The residue to keep in mind today was a glycine, a lone residue without a side chain, sitting on the target just where a helix gave way to a loop. With nothing covering its backbone, a glycine can let a binder come unusually close. Its protein was a GAF domain-containing protein from Actinomycetes, and the sequence shown may be one domain of it.

The target sequence: MPAPHRGSMRPDDGDAFRHCVRLARRETGLPLVFGGRVGTGGLRLTEFAGARTDAIRGLHVARGRGLGGVVLEHGRPHAVTDYVPATTITHDYDDPVRGEGIRSIVAAPVTVRGGVRGVLYAAVRDVHPLGDRATTALSELSRRLAGELAVRDEVDRR

The glycine was Gly29. Before it on the helix came Arg25, Arg26, Glu27 and Thr28, and after it Leu30 and Pro31. Val124, Asp126, His128 and Leu130 lay on a nearby strand and loops, and Arg133, Ala134 and Ala137 on another helix. It was a mixed surface, with positive charge beside greasy patches.

The binder was a nanobody, numbered here straight along its chain, and its three CDR loops were the parts that varied.

The starting nanobody: EVQLVESGGGLVQPGGSLRLSCAASGFTISRYLMAWFRQAPGKEREGVSGIYIFLGSTYYADSVKGRFTISSDNAKNTVYLQMNSLRPEDTAVYYCARAPEGVFLTDKEEDYDYWGKGTLVTVSS

This is the structural model for those sequences.
Amino acid sequence: MPAPHRGSMRPDDGDAFRHCVRLARRETGLPLVFGGRVGTGGLRLTEFAGARTDAIRGLHVARGRGLGGVVLEHGRPHAVTDYVPATTITHDYDDPVRGEGIRSIVAAPVTVRGGVRGVLYAAVRDVHPLGDRATTALSELSRRLAGELAVRDEVDRR
Amino acid sequence: EVQLVESGGGLVQPGGSLRLSCAASGFTISRYLMAWFRQAPGKEREGVSGIYIFLGSTYYADSVKGRFTISSDNAKNTVYLQMNSLRPEDTAVYYCARAPEGVFLTDKEEDYDYWGKGTLVTVSS
Repeated sequence: MPAPHRGSMRPDDGDAFRHCVRLARRETGLPLVFGGRVGTGGLRLTEFAGARTDAIRGLHVARGRGLGGVVLEHGRPHAVTDYVPATTITHDYDDPVRGEGIRSIVAAPVTVRGGVRGVLYAAVRDVHPLGDRATTALSELSRRLAGELAVRDEVDRR
Repeated sequence: EVQLVESGGGLVQPGGSLRLSCAASGFTISRYLMAWFRQAPGKEREGVSGIYIFLGSTYYADSVKGRFTISSDNAKNTVYLQMNSLRPEDTAVYYCARAPEGVFLTDKEEDYDYWGKGTLVTVSS
């Protein structure tokens, strides 16, 4: 049996996302932080800290749809103070969002060499503006995660 | 060990001002909901004001809106309550409290896990 080359066996980036999500929650104290990686046709929400339910676990978010889809499509952060009446996003995911009780939410892209590799989110279950502090913190963490993914990509290209 | 130590209480005439301080130790306030509660004689303890420090988000009881201001100084690990236009009904023991990590704005005392011993504020005509 030939041994796999280092470049032919790559750990799932899920661990990097999971660590970043947990770190974000510890550093900010926010009630809910989550994220997911880009796959075929959109992103899949797989990493969570502070979730009370399974309502959004494994949810597929299509490009251009919902908050994550807007962030994936435009490549920049987006926030809604109240998800329920928000007009800047489509409402394809209202049932799972309601199931987790999400009201105020911000999302930021994880961008590696110009391509969005995933999206990170932070949310609260009350209508309160999250403001620039939450967006900035999430964007900084997204950049750190993007840096980790870029290093992994560079190792894999050998 | 988590400790919350209130100071700044005292006797003041109606219309006067006081500033309460809550010095925190054993944790960093910057990622917590911190709040002031008060208990007047013969009454249940009630929420006065809170601040979710990471976001700077605040709440105030209706009875103190426009007169009291909550703030923090992260470098000193301290939360403040500036009380202006004081009234006799503001007379109470004031307590500082911290909610557990991940708790967002709430005025319910059962949601807070650490409490100071309190500082007495007396507003007397």

Everything I describe, structures and binding effects alike, was computed and never measured, so plausible is the most any of it can claim to be. At the outset, the modelling could not settle on a trustworthy placement for this nanobody. Each mutant carried one mutation on the parent sequence, meaning the best design so far.

We began in CDR2, with lysine in place of Leu55. This mutation rendered the binder less potent at binding the target, by prediction. Neither the parent sequence nor the mutant had a reliable placement, so no contacts could explain the drop. Lysine exchanged a greasy side chain for a charged one, but that describes the change rather than accounting for it. The parent sequence stayed as it was.

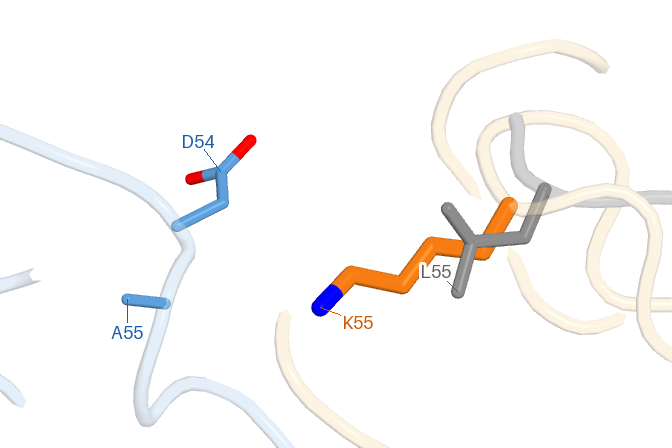
Close-up of lysine (orange) in place of Leu55 (gray), the old binder laid onto the new pose, with target residues Asp54 and Ala55 in blue. Only one of the repeated predictions is pictured each time, with dashes for its possible hydrogen bonds; the text goes by what most predictions agree on, which may be fewer bonds.

Next door was threonine in place of Phe54. With this mutation introduced, the predicted affinity of the binder for the target fell. A large aromatic ring had become a small, partly polar side chain. Again, neither version was placed with any confidence, so the contacts were silent on the reason. The parent sequence was kept.

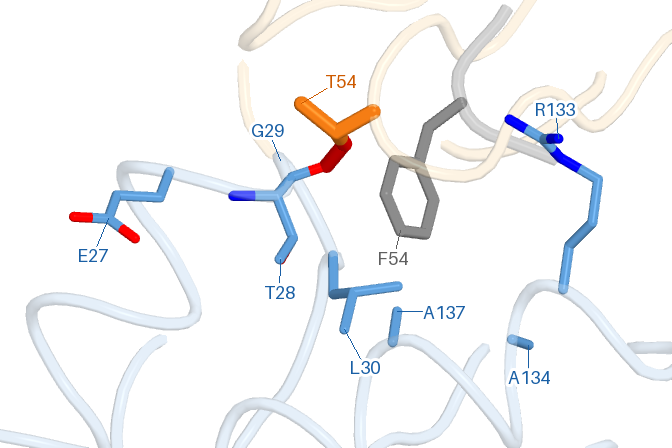
Close-up of threonine in place of Phe54, with target residues Glu27, Thr28, Gly29, Leu30, Arg133, Ala134 and Ala137.

In CDR3, we came to leucine in place of Glu101. Mutant against parent sequence, the entry read: predicted better, and by a large margin. Glu101 had no dependable contacts to report. Leu101 lay against the target's Arg26 and Gly29, in a complex the modelling now trusted. Perhaps an uncharged, greasy side chain was easier to bury there than a charged glutamate. This mutant became the parent sequence.

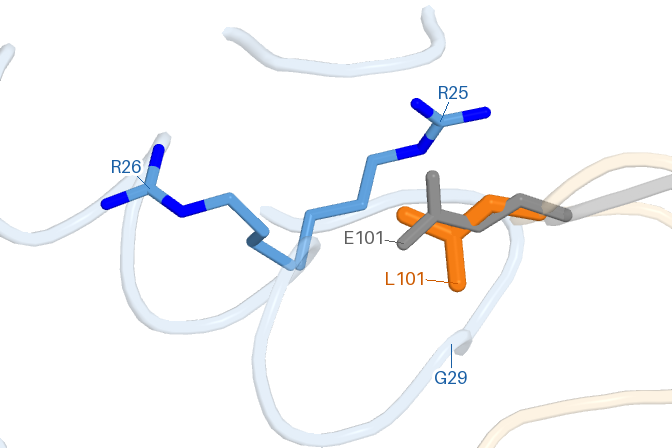
Close-up of leucine in place of Glu101, with target residues Arg25, Arg26 and Gly29.

Back in CDR2, the next mutation was histidine in place of Phe54. It rendered the binder far less potent at binding the target, according to the prediction. In the new parent sequence, Phe54 rested against the target's Thr28 and Arg133, and its backbone hydrogen-bonded to Arg133. The histidine mutant lost its reliable placement altogether. Histidine kept an aromatic ring but made it more polar, which may have suited this spot poorly. Phe54 stayed.

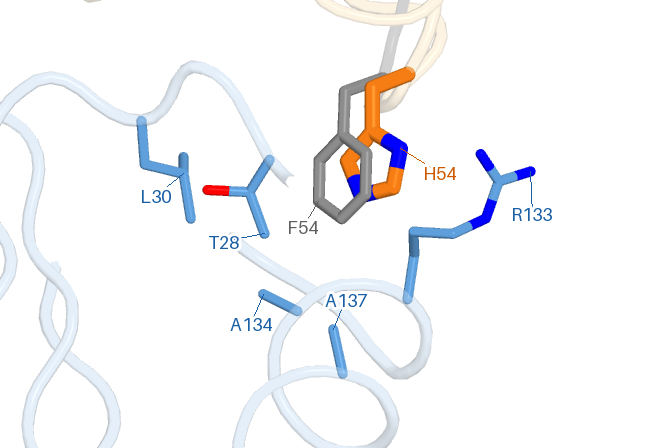
Close-up of histidine in place of Phe54, the variant laid onto the earlier design's pose, with target residues Thr28, Leu30, Arg133, Ala134 and Ala137.

The same position then took tyrosine in place of Phe54. With it introduced, the predicted affinity of the binder for the target fell steeply. The parent's contacts with Thr28 and Arg133 could no longer be assigned, because this mutant had no trustworthy placement either. Tyrosine is close to phenylalanine with a hydroxyl added, so the extra polar group was the likely burden. The parent sequence was unchanged.

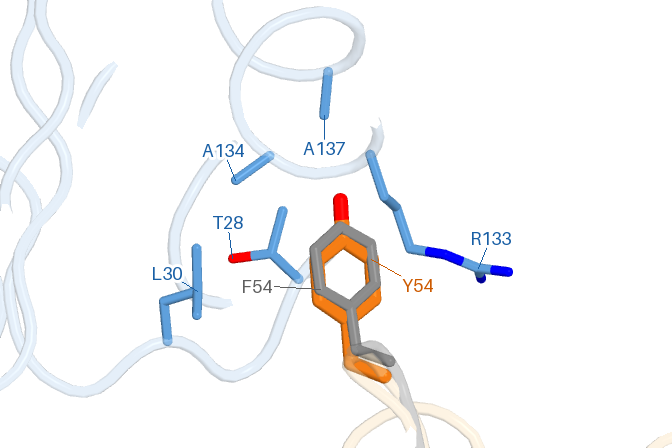
Close-up of tyrosine in place of Phe54, with target residues Thr28, Leu30, Arg133, Ala134 and Ala137.

Then came glycine in place of Phe54. Set against the parent sequence, this mutant was predicted to be far worse. Glycine took away the whole side chain that had covered Thr28 and Arg133, and the modelling lost its grip on the complex. The missing greasy surface was the simplest explanation, though only an inference. We kept phenylalanine.

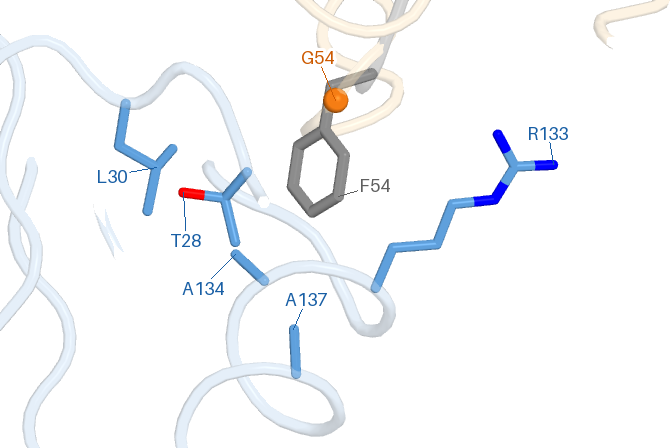
Close-up of glycine in place of Phe54, with target residues Thr28, Leu30, Arg133, Ala134 and Ala137.

We returned to CDR3 for phenylalanine in place of Leu101. This mutation rendered the binder less potent at binding the target, as predicted by the model. Leu101 had been nestled against Arg26 and Gly29, whereas Phe101 came without a dependable placement. Both side chains are greasy, so size or shape probably made the difference, with the larger ring fitting less well. The parent sequence kept Leu101.

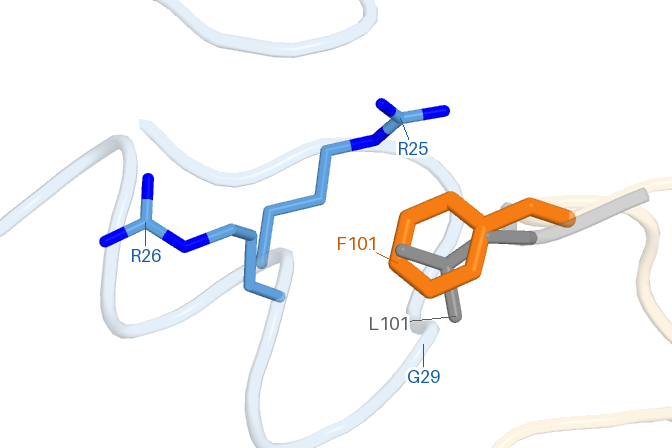
Close-up of phenylalanine in place of Leu101, with target residues Arg25, Arg26 and Gly29.

One residue along, we had glutamine in place of Gly102. With that mutation introduced, the affinity of the binder for the target was predicted to fall sharply. In the parent sequence, Gly102 of the binder met Gly29 of the target through a hydrogen bond, backbone to backbone. The mutant's complex could not be placed reliably. Glutamine brought a long side chain to a position that had none, and its bulk may have been in the way. Gly102 remained.

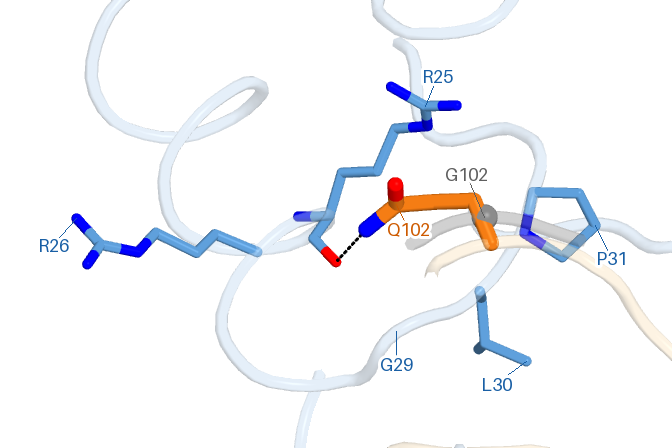
Close-up of glutamine in place of Gly102, with target residues Arg25, Arg26, Gly29, Leu30 and Pro31.

A smaller change followed there, alanine in place of Gly102. Mutant against parent sequence: predicted far worse. Alanine adds just one methyl group, yet the placement was lost, and with it any sign of the backbone pairing with Gly29. It seemed that even this little extra size was poorly tolerated. The parent sequence stood.

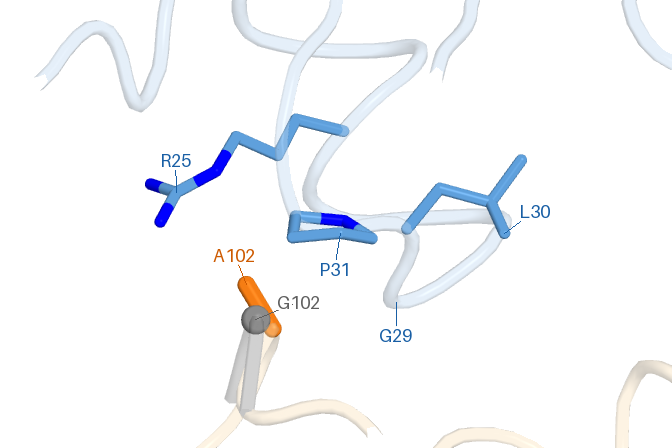
Close-up of alanine in place of Gly102, with target residues Arg25, Gly29, Leu30 and Pro31.

Over in CDR1, the mutation was valine in place of Arg31. It rendered the binder more potent at binding the target, in the model's estimate. Arg31 had leaned on the target's Glu27, an apparently sensible pairing of opposite charges. Val31 touched both Glu27 and Thr28. Its small, greasy side chain may simply have cost less to bury than a charged arginine. Valine was carried forward into a new parent sequence.

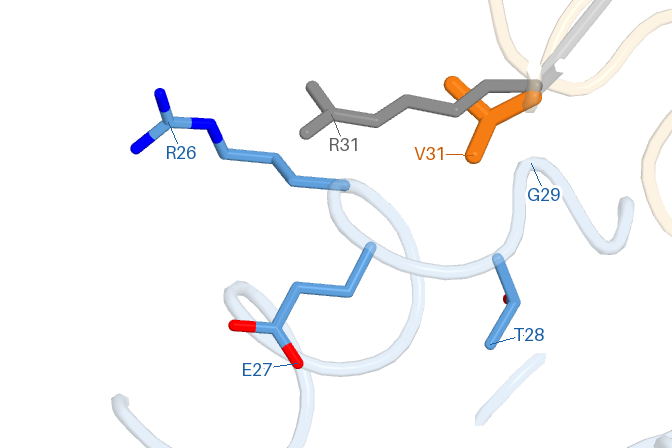
Close-up of valine in place of Arg31, with target residues Arg26, Glu27, Thr28 and Gly29.

In CDR2 once more, we looked at aspartate in place of Ser57. With this mutation introduced, the predicted affinity of the binder for the target dropped by a wide margin. Ser57 had both hydrogen-bonded to and packed against His128 of the target. The mutant had no reliable placement. Aspartate is larger than serine and carries a negative charge, and either feature could have upset a close fit. Ser57 stayed in the parent sequence.

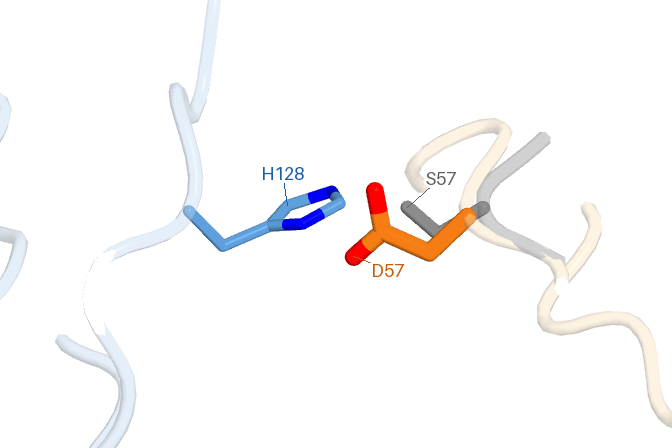
Close-up of aspartate in place of Ser57, the variant laid onto the earlier design's pose, with target residue His128.

Position 55 came round again, this time with phenylalanine in place of Leu55. Compared with the parent sequence, the mutant was predicted to be far worse. Leu55 had sat against Arg133 of the target, and the replacement left no placement to trust. As both residues are greasy, the larger size of phenylalanine was the likelier problem. Leucine was retained.

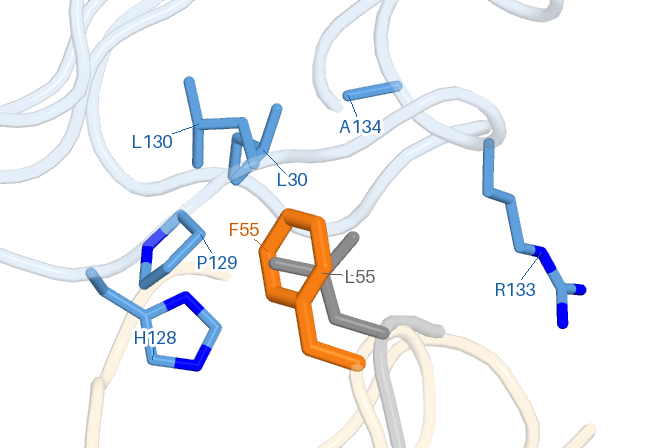
Close-up of phenylalanine in place of Leu55, with target residues Leu30, His128, Pro129, Leu130, Arg133 and Ala134.

Its neighbor took leucine in place of Phe54. This mutation rendered the binder much less potent at binding the target, by prediction. Phe54 still covered Thr28 and Arg133 in this parent sequence, while the mutant could not be placed with confidence. Leucine is greasy too, but it lacks the broad, flat ring, which may be what this position needed. The parent sequence did not change.

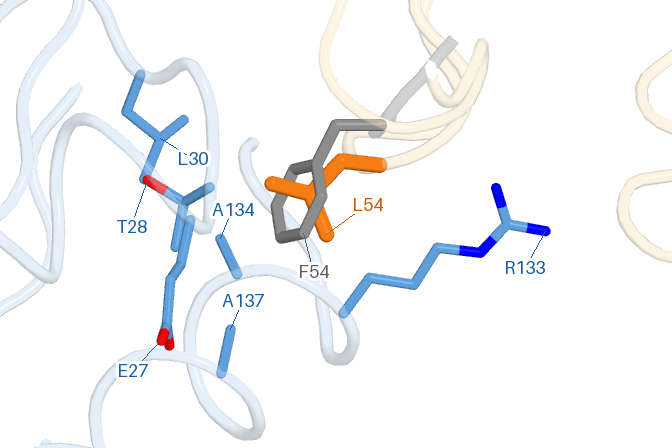
Close-up of leucine in place of Phe54, with target residues Glu27, Thr28, Leu30, Arg133, Ala134 and Ala137.

Still in CDR2, we had phenylalanine in place of Tyr52. With it introduced, the predicted affinity of the binder for the target rose. The side chain of Tyr52 had hydrogen-bonded to the backbone of Thr28, Gly29 and Leu30. Phe52 gave that up but kept its packing on Gly29 and Leu30, while the binder's Leu55 gained contact with Leu30. The lost bonding alone would have argued for the opposite result. Perhaps burying the hydroxyl had cost more than its bonding returned. This mutant became the parent sequence.

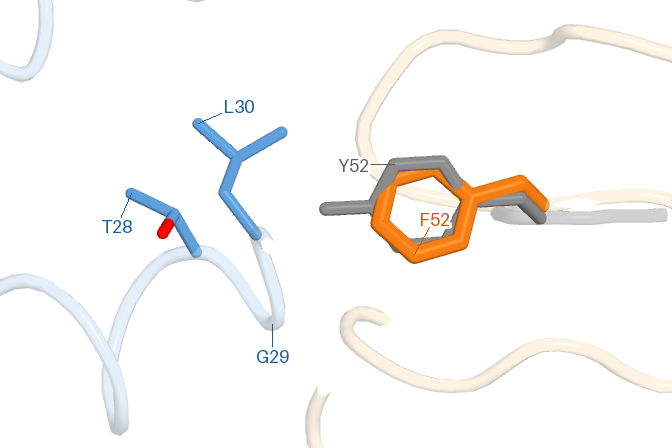
Close-up of phenylalanine in place of Tyr52, with target residues Thr28, Gly29 and Leu30.

CDR3 offered another mutation, leucine in place of Gly102. Mutant against parent sequence, the verdict was predicted far worse. The backbone-to-backbone hydrogen bond with Gly29 was present in the parent, but the mutant gave no dependable complex in which to look for it. Leucine's bulk was the probable obstacle, in keeping with the glutamine and alanine mutants. Gly102 was kept.

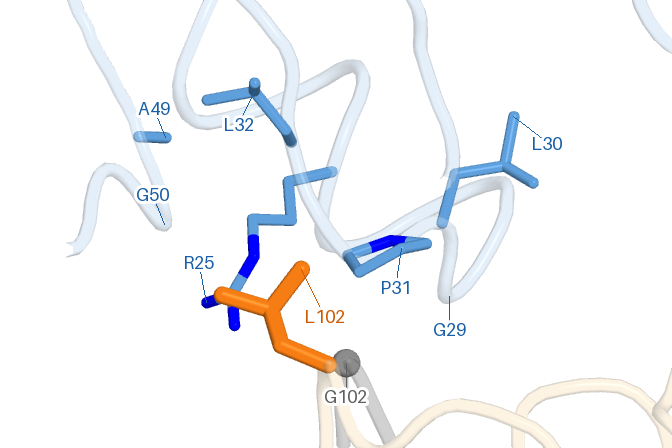
Close-up of leucine in place of Gly102, the variant laid onto the earlier design's pose, with target residues Arg25, Gly29, Leu30, Pro31, Leu32, Ala49 and Gly50.

Next was histidine in place of Ser57. This mutation rendered the binder far less potent at binding the target, or so the model predicted. Ser57 again hydrogen-bonded to and packed on the target's His128, and the mutant again lost its trustworthy placement. Histidine is much larger than serine, so crowding was a reasonable suspicion. The parent sequence held on to serine.

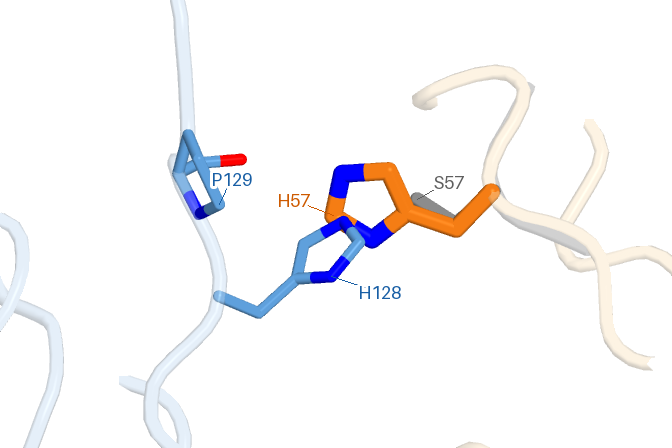
Close-up of histidine in place of Ser57, the variant laid onto the earlier design's pose, with target residues His128 and Pro129.

We finished in CDR3, with leucine in place of Phe104. With that mutation introduced, the predicted affinity of the binder for the target fell. Phe104 had spread over Pro31, Val124, Asp126 and His128, whereas Leu104 reached only Pro31 and Val124. Elsewhere, the backbone of Leu101 gained a hydrogen bond to Arg25, which evidently did not make up the difference. The smaller side chain probably covered too little of the target. Phe104 stayed.

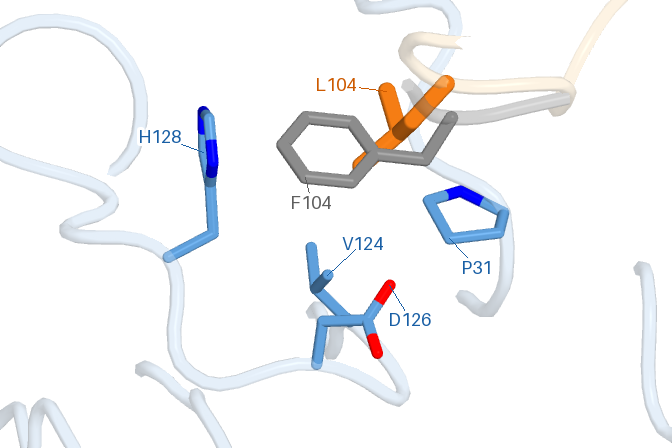
Close-up of leucine in place of Phe104, with target residues Pro31, Val124, Asp126 and His128.

The best design was therefore the last parent sequence, which differed from the start by Val31, Phe52 and Leu101. It was predicted to be far better than the starting nanobody, in a complex the modelling placed with confidence.

The final nanobody: EVQLVESGGGLVQPGGSLRLSCAASGFTISVYLMAWFRQAPGKEREGVSGIFIFLGSTYYADSVKGRFTISSDNAKNTVYLQMNSLRPEDTAVYYCARAPLGVFLTDKEEDYDYWGKGTLVTVSS

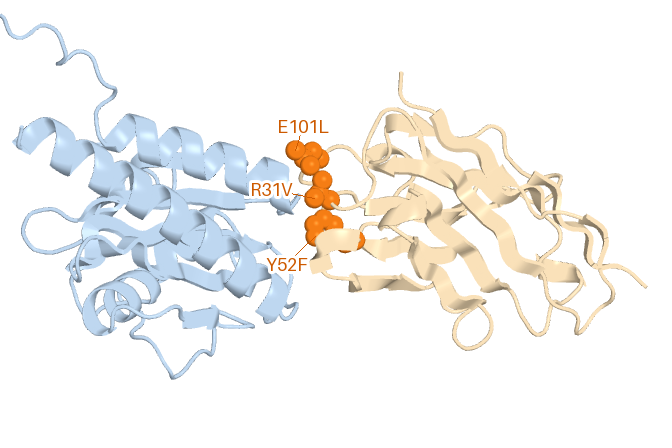
The whole final complex, with the target in pale blue, the binder in pale orange, and the side chains that differ from the start as orange spheres.

So what did this target want from a binder? The predictions favored a tight approach to Gly29. Position 102 of the binder called for glycine, since alanine, glutamine and leucine all fared far worse. Beside it, position 101 favored leucine, which beat both the charged glutamate and the bulkier phenylalanine.

In CDR2, position 54 favored phenylalanine, greasy and aromatic, over Thr28 and Arg133. Polar rings, a smaller greasy side chain and no side chain at all were each predicted to be much worse, and threonine had already done worse in the unplaced start. Position 55 favored leucine, which finally rested on Leu30 and Leu130. Phenylalanine was probably too large there, while the case against lysine came only from that unplaced start. Position 57 favored a small serine that could hydrogen-bond to His128, and both larger replacements failed in the model. Position 52 favored phenylalanine on Gly29 and Leu30, even without tyrosine's hydrogen bonds.

At the edges, position 31 favored valine near Thr28 over a charged arginine, and position 104 favored phenylalanine, broad enough to cover Pro31, Val124, Asp126 and His128.

The things to avoid were any side chain at 102, added bulk at 55, 57 and 101, and polar groups at 54. One caution belongs with all of this. Most of the failed mutants had no reliable placement, so we saw that the predicted fit was lost, but not how, and the reasons I have offered remain inferences.